The target is the probable GTP-binding protein EngB from Campylobacterota.

Target sequence: MIEIVDAKFITSAPNVSAAPESLEQNEVVFMARSNVGKSSLLNALTNHKGLAKVSSTPGKTRLINYFDVTFMNRDDNSKSLVKFVDLPGFGYAKVSKSMKYDWEKNLTDYISQREQIKLFIHLIDCRHPHLDIDTDVSEFLFDTVRENQYILQIFTKIDKLNQKEQSALRKQFPNAMMVSSSKKRGTLKAIKVIYDILHEQNNED

Starting minibinder sequence: SEVEDNVDRVLREVGITNPTDEDLDDMRDAIRKTRRAPGPIPPVFAEGYKIFVFFDADGNFGLRYVPWDDSRR

Co-folded model of the target and the binder:
């Protein structure tokens, strides 16, 4: 059984060039459109009230937030340290002269340049699974992901769907996970999947 | 088997002619991982391509590939 037993805010960075130095590939990056429930999920996964609460920042600079997260494997009492990275929520600027996409350069630079990222977690509100901006993010991630990097889609707020709607969503997105932060549904399974990716077994499965 | 049939389809559709044993194992692993279980989909790299395999809503095998510079691998 895998659990998260500690989580601490460490630092913030405005862009990839200011990101903490590291020799390890152990970053799990959380990506979402605003109001999808990213902060609620981070708090639910870590059992830490207010861990990912980001108030208005001075000067309106949007920051990348870093958290040290300790996983416990209860089968052997081992601990491992993982870095959760909370990216600013992405927006989709409809008004553009020539481009459909208008993402902040700092966001796209982080995603494309940060080799320490092991796992991209793309959060999608289960009530709106086919928004153009989420499709665009998915296409960007598929175009950008490198060897030994992984993409995981997680649908949030699944408690807002009835059983028929949940079943239809699972059929449409068989590899995506589904969670409810408020009900703590699917959160332990998500922790296990994150752990397995970070500790992947390469040759014996 | 379904896995080997789908590997053969990847080789044919992408045009991979000299796969290594590691390339074939990576394809098998990706196909198995994307079948049935919720979880991440790993990319496969072979002969200058980045390859993604998936099963659509109807259960049909599909793939997507793009050119990829092996030096970035």
């Amino acid at each position: 059984m895998i659990e998260i037993v500690d989580a601490k805010f460490i630092t913030s960075a405005p862009n990839v060039s200011a990101a903490p130095e590291s020799l390890e590939q152990n970053e799990v990056v959380f990506m979402a459109r605003s109001n999808v429930g990213k902060s609620s999920l981070l708090n639910a996964l870590t059992n830490h009230k207010g861990l990912a609460k980001v108030s208005s920042t001075p000067g309106k600079t949007r920051l990348i937030n870093y958290f040290d997260v300790t996983f416990m494997n209860r089968d052997d009492n081992s601990k491992s340290l993982v870095k959760f990275v909370d990216l600013p929520g992405f927006g989709y600027a409809k008004v553009s002269k020539s481009m459909k996409y208008d993402w902040e350069k700092n966001l796209t630079d982080y995603i494309s340049q940060r080799e320490q990222i092991k796992l991209f977690i793309h959060l999608i509100d289960c009530r709106h699974p086919h928004l153009d901006i989420d499709t665009d993010v998915s296409e960007f991630l598929f175009d950008t992901v490198r060897e030994n990097q992984y993409i995981l889609q997680i649908f949030t707020k699944i408690d807002k769907l009835n059983q028929k709607e949940q079943s239809a969503l699972r059929k449409q997105f068989p590899n995506a996970m589904m969670v409810s932060s408020s009900k703590k549904r699917g959160t332990l399974k998500a922790i296990k999947v994150i752990y397995d990716i970070l500790h992947e077994q390469n040759n014996e499965d | 088997s379904e896995v080997e049939d789908n590997v053969d389809r990847v080789l044919r559709e992408v045009g991979i002619t000299n796969p290594t044993d590691e390339d074939l194992d990576d394809m098998r692993d990706a196909i198995r991982k994307t079948r049935r279980a919720p979880g991440p989909i790993p990319p496969v790299f072979a002969e200058g391509y980045k390859i993604f395999v998936f099963f659509d809503a109807d259960g049909n095998f599909g793939l997507r590939y793009v050119p990829w510079d092996d030096s970035r691998r």

Every structure and binding outcome here is a computed prediction, and none has been measured.

## Candidate 1: positions 43, 50 and 52

Do valines in place of Pro43 and Lys50, with isoleucine in place of Phe52, make this binder stickier? No, it is predicted to be far less sticky than the starting design.

Originally, Pro43 and Phe52 rest against target Val145, Phe52 also meets target Phe142, and Lys50 hydrogen-bonds to the target backbone at Phe142, Asp143 and Val145. A valine side chain cannot make those bonds, and the mutant cannot be placed reliably, though any of the three mutations could be responsible.

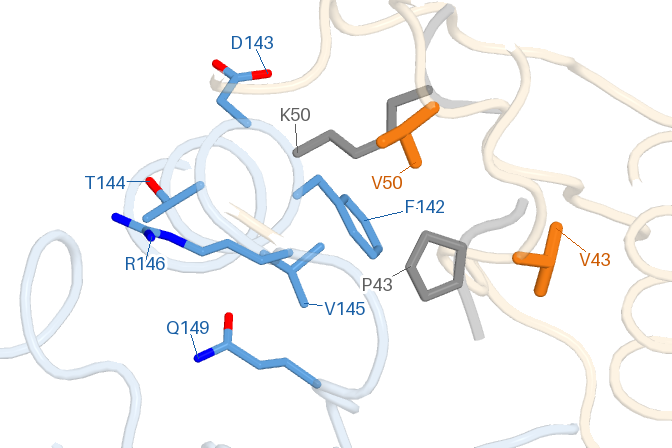
Valines (new, orange) in place of Lys50 and Pro43 (old, gray), overlaid on the earlier pose beside target Phe142, Asp143 and Val145 (blue). Each close-up shows one of several predicted models, with close polar atoms joined by dashes; the discussion ignores those that don't recur across predictions.

## Candidate 2: position 37

How does leucine in place of Ala37 affect the bound state? Its predicted stability is essentially unaltered.

This loop alanine only grazes target Pro174 and Asn175, and leucine finds no lasting partner. Elsewhere, binder Thr34 and Trp68 lose their contacts with target Asn175 and Arg146, at little apparent cost. The starting design remains the running best.

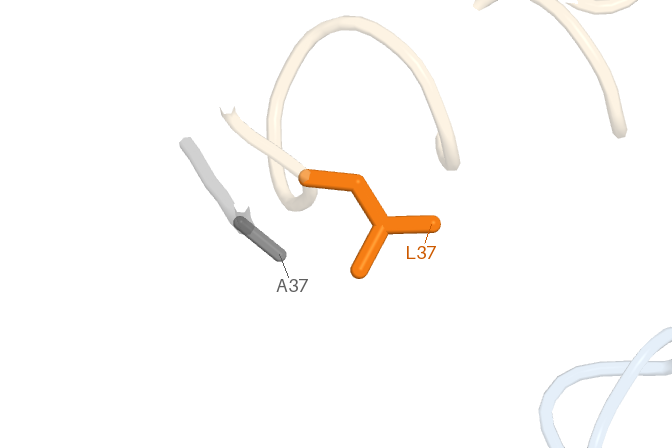
Leucine in place of Ala37, with the old binder overlaid on the new pose.

## Candidate 3: position 45

Does tryptophan in place of Phe45 compromise recognition of the target? Yes, predicted recognition is severely compromised.

Phe45, on the binder's first strand, lies against target loop residues Arg146 and Glu147. With tryptophan, no convincing bound arrangement emerges, perhaps because the double ring is too bulky there.

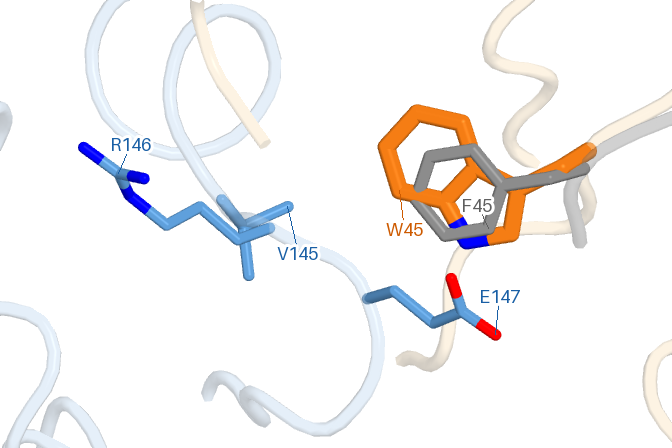
Tryptophan in place of Phe45, beside target Val145, Arg146 and Glu147.

## Candidate 4: positions 38, 43 and 57

Is the binder stickier with glutamate in place of Pro38, valine in place of Pro43 and serine in place of Ala57? No, it is expected to be much less sticky.

In the running best, Pro38 touches target Asn175 and Met177, Pro43 touches target Val145, and Ala57 touches target Lys171. The mutant's placement is uncertain. Making two nonpolar loop contacts polar may hurt, but that cannot be separated from the strand mutation.

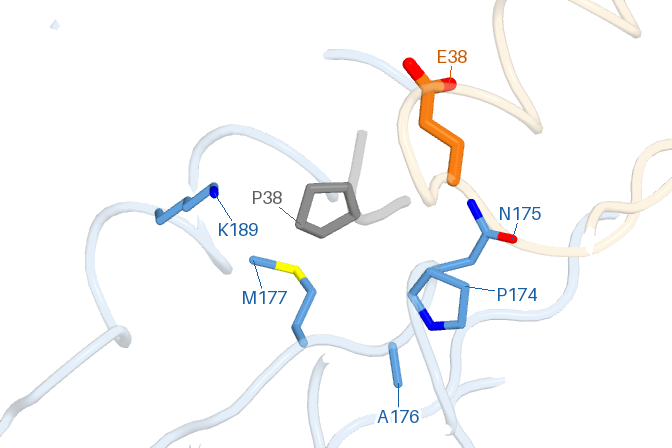
Glutamate in place of Pro38, overlaid on the earlier pose near target Asn175, Met177 and Lys189.

## Candidate 5: position 40

What does alanine in place of Pro40 do to the bound state? The modelled bound state is destabilised.

This loop proline nestles against target Tyr150 and Ile197, and the alanine version has no dependable docking position. In this binder, the loop may rely on the ring's nonpolar surface or its stiffness.

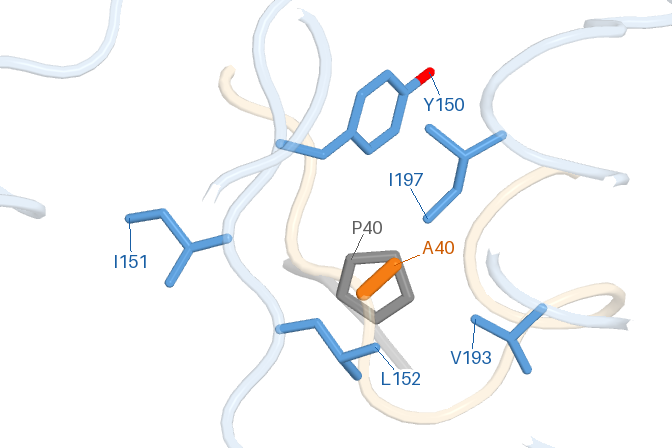
Alanine in place of Pro40, near target Tyr150, Leu152 and Ile197.

## Candidate 6: position 42

Does lysine in place of Pro42 compromise recognition? No, predicted recognition improves greatly, and this becomes the running best.

Both residues lean on target Tyr150 from the first strand, while binder Thr34 loses a backbone hydrogen bond to target Asn175 and binder Trp68 leaves target Arg146. These contacts do not explain the gain. Possibly the strand benefits from shedding proline's backbone constraint, or the positive charge suits nearby target Glu147.

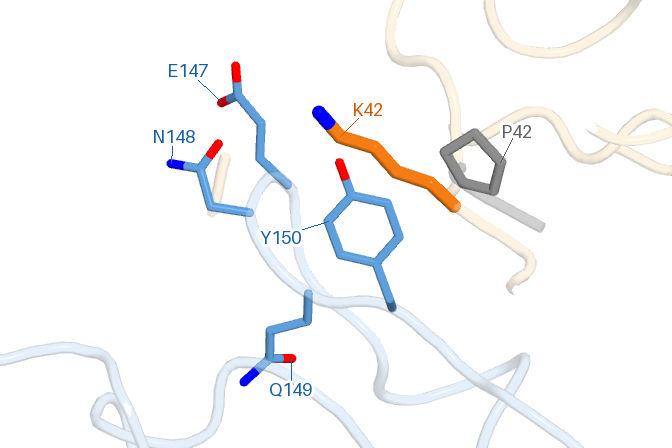
Lysine in place of Pro42, beside target Glu147 and Tyr150.

## Candidate 7: positions 45, 50 and 64

Do valine in place of Phe45, glutamate in place of Lys50 and tyrosine in place of Arg64 make the binder stickier? No, predicted stickiness falls sharply.

The mutations remove the ring against target Arg146 and Glu147, the lysine that bonds to the target backbone, and the third strand's salt bridges to target Glu139 and Asp143. No reliable complex emerges. Losing two positive charges and adding a negative one beside an acidic patch is a plausible cause, though no mutation is isolated.

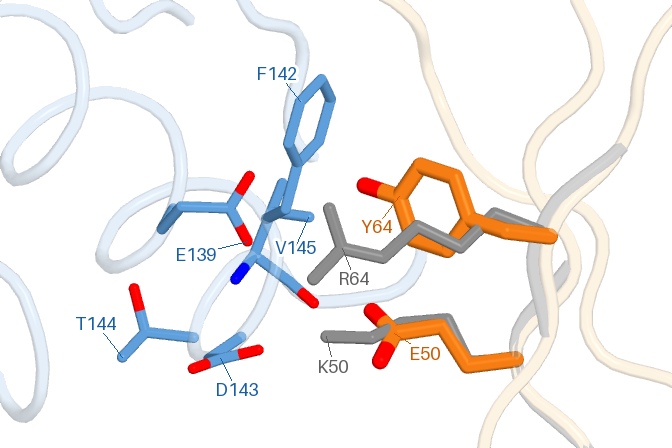
Tyrosine in place of Arg64 and glutamate in place of Lys50, overlaid on the earlier pose near target Glu139, Phe142 and Asp143.

## Candidate 8: position 45

How would you characterise the impact of tyrosine in place of Phe45 on the bound state? It is predicted to be strongly destabilised.

Tyrosine keeps phenylalanine's contact with target Glu147 but loses the one with Arg146. Since tryptophan also fares badly, this site seems intolerant of a larger or more polar ring, even one differing by a single hydroxyl.

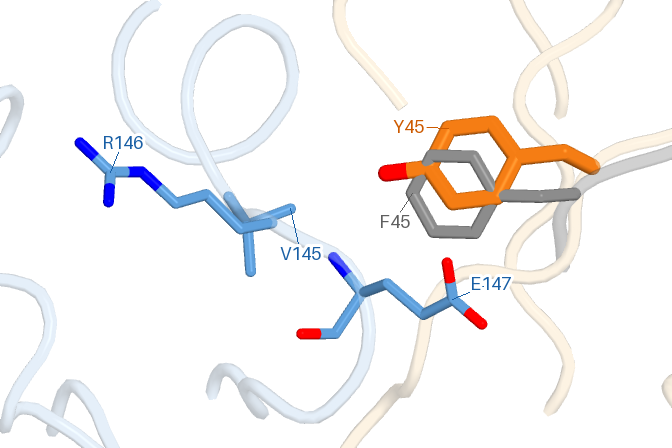
Tyrosine in place of Phe45, beside target Arg146 and Glu147.

## Candidate 9: position 36

Does proline in place of Arg36 compromise recognition? Yes, recognition is expected to suffer.

Arg36, in the second helix, only brushes target Asn202, Glu204 and Asp205, and proline makes no consistent contact. Binder Thr34 and Ala37 also let go of target Asn175. Proline may distort the helix, and it removes a positive charge near the target's acidic tail.

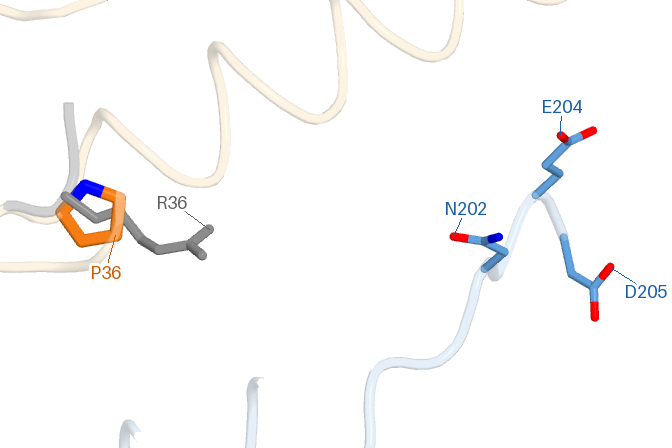
Proline in place of Arg36, near target Asn202, Glu204 and Asp205.

## Candidate 10: position 38

Does methionine in place of Pro38 make the binder stickier? No, it is computed to be far less sticky.

Proline sits against target Asn175 and Met177, whereas methionine merely skims Met177 and Lys189. Binder Thr34 and Ala37 lose target Asn175, although binder Lys50 gains contact with target Val145. A long, flexible side chain probably holds this loop less well than a compact ring.

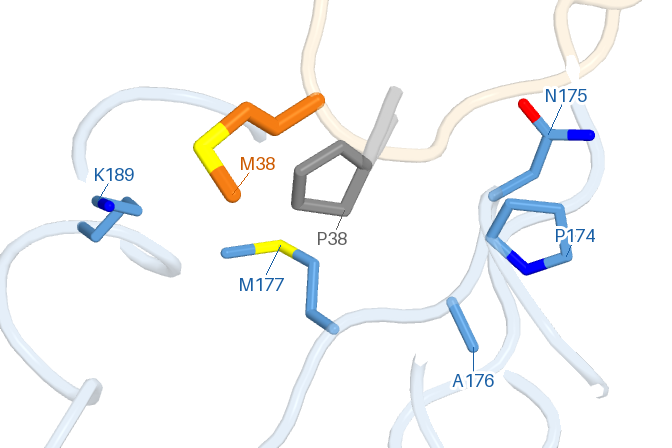
Methionine in place of Pro38, near target Asn175, Met177 and Lys189.

## Candidate 11: positions 36, 40 and 64

How does the bound state respond to lysine in place of Arg36, tyrosine in place of Pro40 and glycine in place of Arg64? It is heavily destabilised in the prediction.

Beforehand, Arg36 lightly touches the target's tail, Pro40 meets target Tyr150 and Ile197, and Arg64 pairs with target Glu139 and Asp143. Afterwards, the binder has no clear seat. Tyrosine could crowd the loop and glycine could loosen the strand, but their effects are entangled.

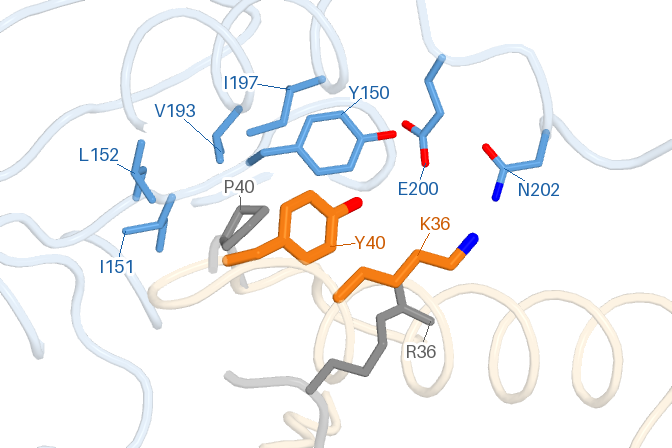
Tyrosine in place of Pro40 and lysine in place of Arg36, near target Tyr150, Ile197 and Asn202.

## Candidate 12: position 38

Is recognition compromised by alanine in place of Pro38? Yes, modelled recognition weakens.

Alanine retains proline's contact with target Asn175 but no longer reaches Met177, and binder Thr34 and Ala37 again lose Asn175. That both a short and a long replacement disturb these neighbours suggests proline shapes the loop.

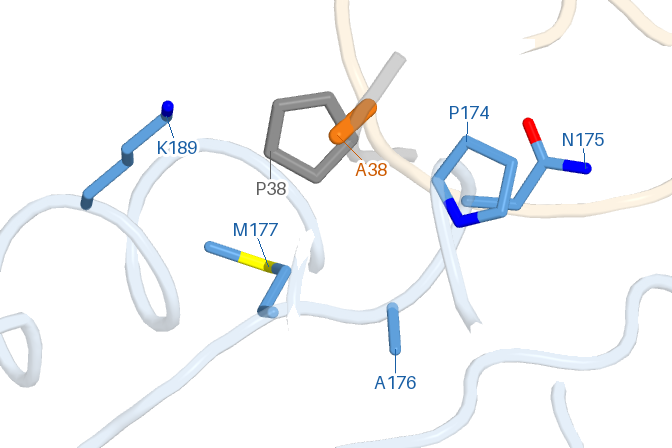
Alanine in place of Pro38, beside target Asn175 and Met177.

## Candidate 13: positions 42, 43 and 72

Do arginine in place of Lys42, valine in place of Pro43 and proline in place of Arg72 make the binder stickier? No, it is predicted to be less sticky.

Position 42 trades its contact with target Tyr150 for a salt bridge to Glu200. Position 43 loses target Val145, and position 72 loses a faint touch on target Arg146. The new salt bridge is not enough to carry the combination, though the individual costs are unknown.

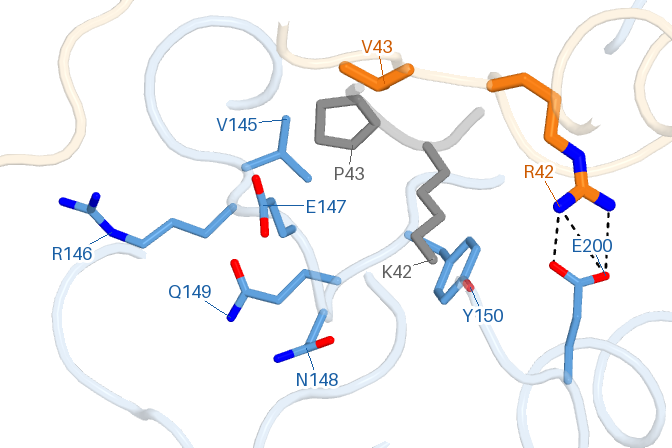
Arginine in place of Lys42 and valine in place of Pro43, near target Val145, Tyr150 and Glu200.

## Candidate 14: position 39

What is the impact of alanine in place of Gly39 on the bound state? Its computed stability is about the same.

The loop's backbone hydrogen bond to target Asn175 survives, and alanine adds packing against that residue. Binder Pro38 gains target Lys189 while binder Ala37 loses Asn175. The methyl group seems tolerated, but is not carried forward.

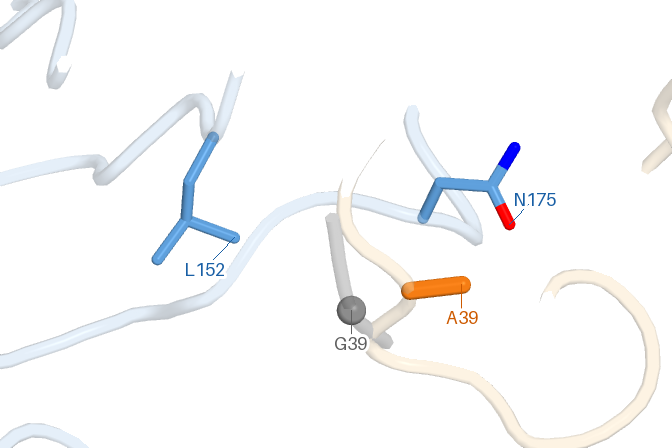
Alanine in place of Gly39, beside target Leu152 and Asn175.

## Candidate 15: positions 18, 57 and 62

Do aspartate in place of Asn18, phenylalanine in place of Ala57 and histidine in place of Gly62 compromise recognition? No, predicted recognition improves, and all three join Lys42 in the running best.

Where Ala57 hardly reaches target Lys171 from its loop, phenylalanine lies against target Arg170. On the third strand, histidine meets target Pro174, a contact glycine lacks. Position 18 has no stable target contact either way.

Binder Pro40, Phe54 and Asp56 also gain target Leu152, Asn175 and Pro174 respectively, while binder Thr34, Ala37 and Pro38 each lose a contact. The two new rings plausibly broaden the interface, but neither can be credited alone.

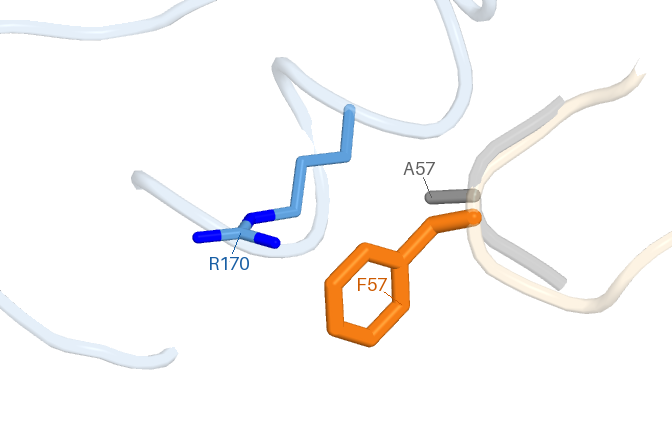
Phenylalanine in place of Ala57 near target Arg170, with the old binder overlaid on the new pose.

## Candidate 16: position 56

Does glutamate in place of Asp56 make the binder stickier? No, it is expected to be much less sticky.

Aspartate, on the second strand, fits against target Pro174, and glutamate loses that contact. Binder Pro40 also parts from target Leu152 and Val193, and binder Phe54 from target Asn175, despite some new contacts elsewhere. With charge unchanged, the extra length probably shifts how the binder sits.

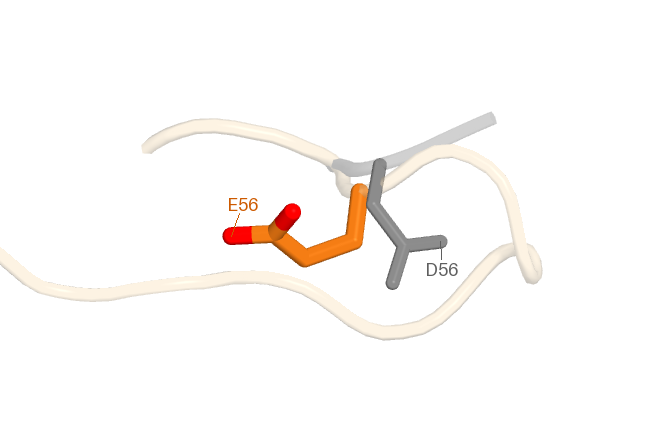
Glutamate in place of Asp56, with the old binder overlaid on the new pose.

## Candidate 17: position 40

How does alanine in place of Pro40 affect the bound state of the running best? The modelled bound state is stabilised, and the mutation is kept.

Proline touches target Tyr150, Leu152, Val193 and Ile197, and alanine retains only Tyr150. However, binder Lys33 gains a hydrogen bond to target Asn202, and binder Phe57 reaches target Ala176. The same mutation hurts in candidate 5, so context matters: with the intervening mutations supporting the interface, a smaller, more flexible residue may let the binder settle.

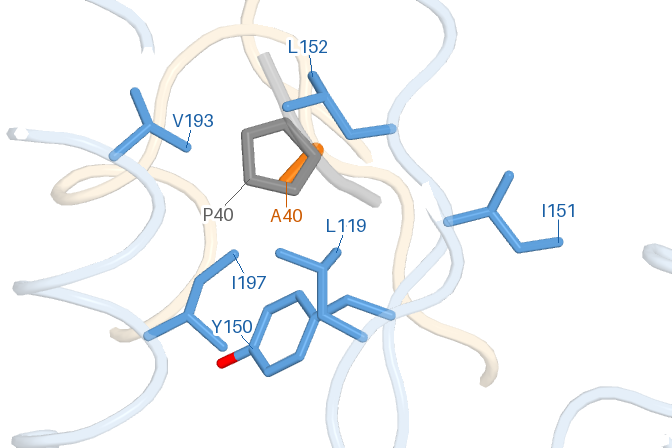
Alanine in place of Pro40, near target Tyr150, Leu152, Val193 and Ile197.

## What this target wants

Candidate 17 is the overall best, with a confidently modelled interface and far better predicted binding than the start. It carries Asp18, Ala40, Lys42, Phe57 and His62.

Final sequence: SEVEDNVDRVLREVGITDPTDEDLDDMRDAIRKTRRAPGAIKPVFAEGYKIFVFFDFDGNFHLRYVPWDDSRR

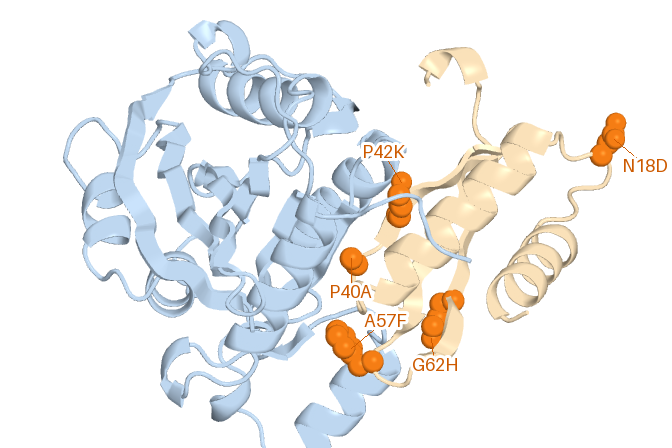
The final complex, with the target pale blue, the binder pale orange and side chains that differ from the start as orange spheres.

The predictions favor a first strand that lies closely along the target. Binder Ile41 pairs backbones with target Ile151, Lys42 rests on target Tyr150, and Pro43 and Phe45 cover the target loop from Val145 to Glu147. Alongside, binder Lys50 donates hydrogen bonds to the target backbone and Phe52 meets target Phe142, though neither is tested alone.

Around target Pro174 to Met177, they favor rings at binder positions 54, 57 and 62, a short aspartate at 56 and proline at 38. Positive side chains appear to suit the acidic edges, where binder Lys33, Arg36, Arg72 and Arg73 pair with target Glu200, Glu204, Asp143 and Glu147 respectively.

They disfavor larger rings at binder position 45, glutamate at 56, proline at 36, and the combinations that remove Pro43, Lys50 or Arg64. Alanine at 40 is favored only in the design that already carries the other retained mutations.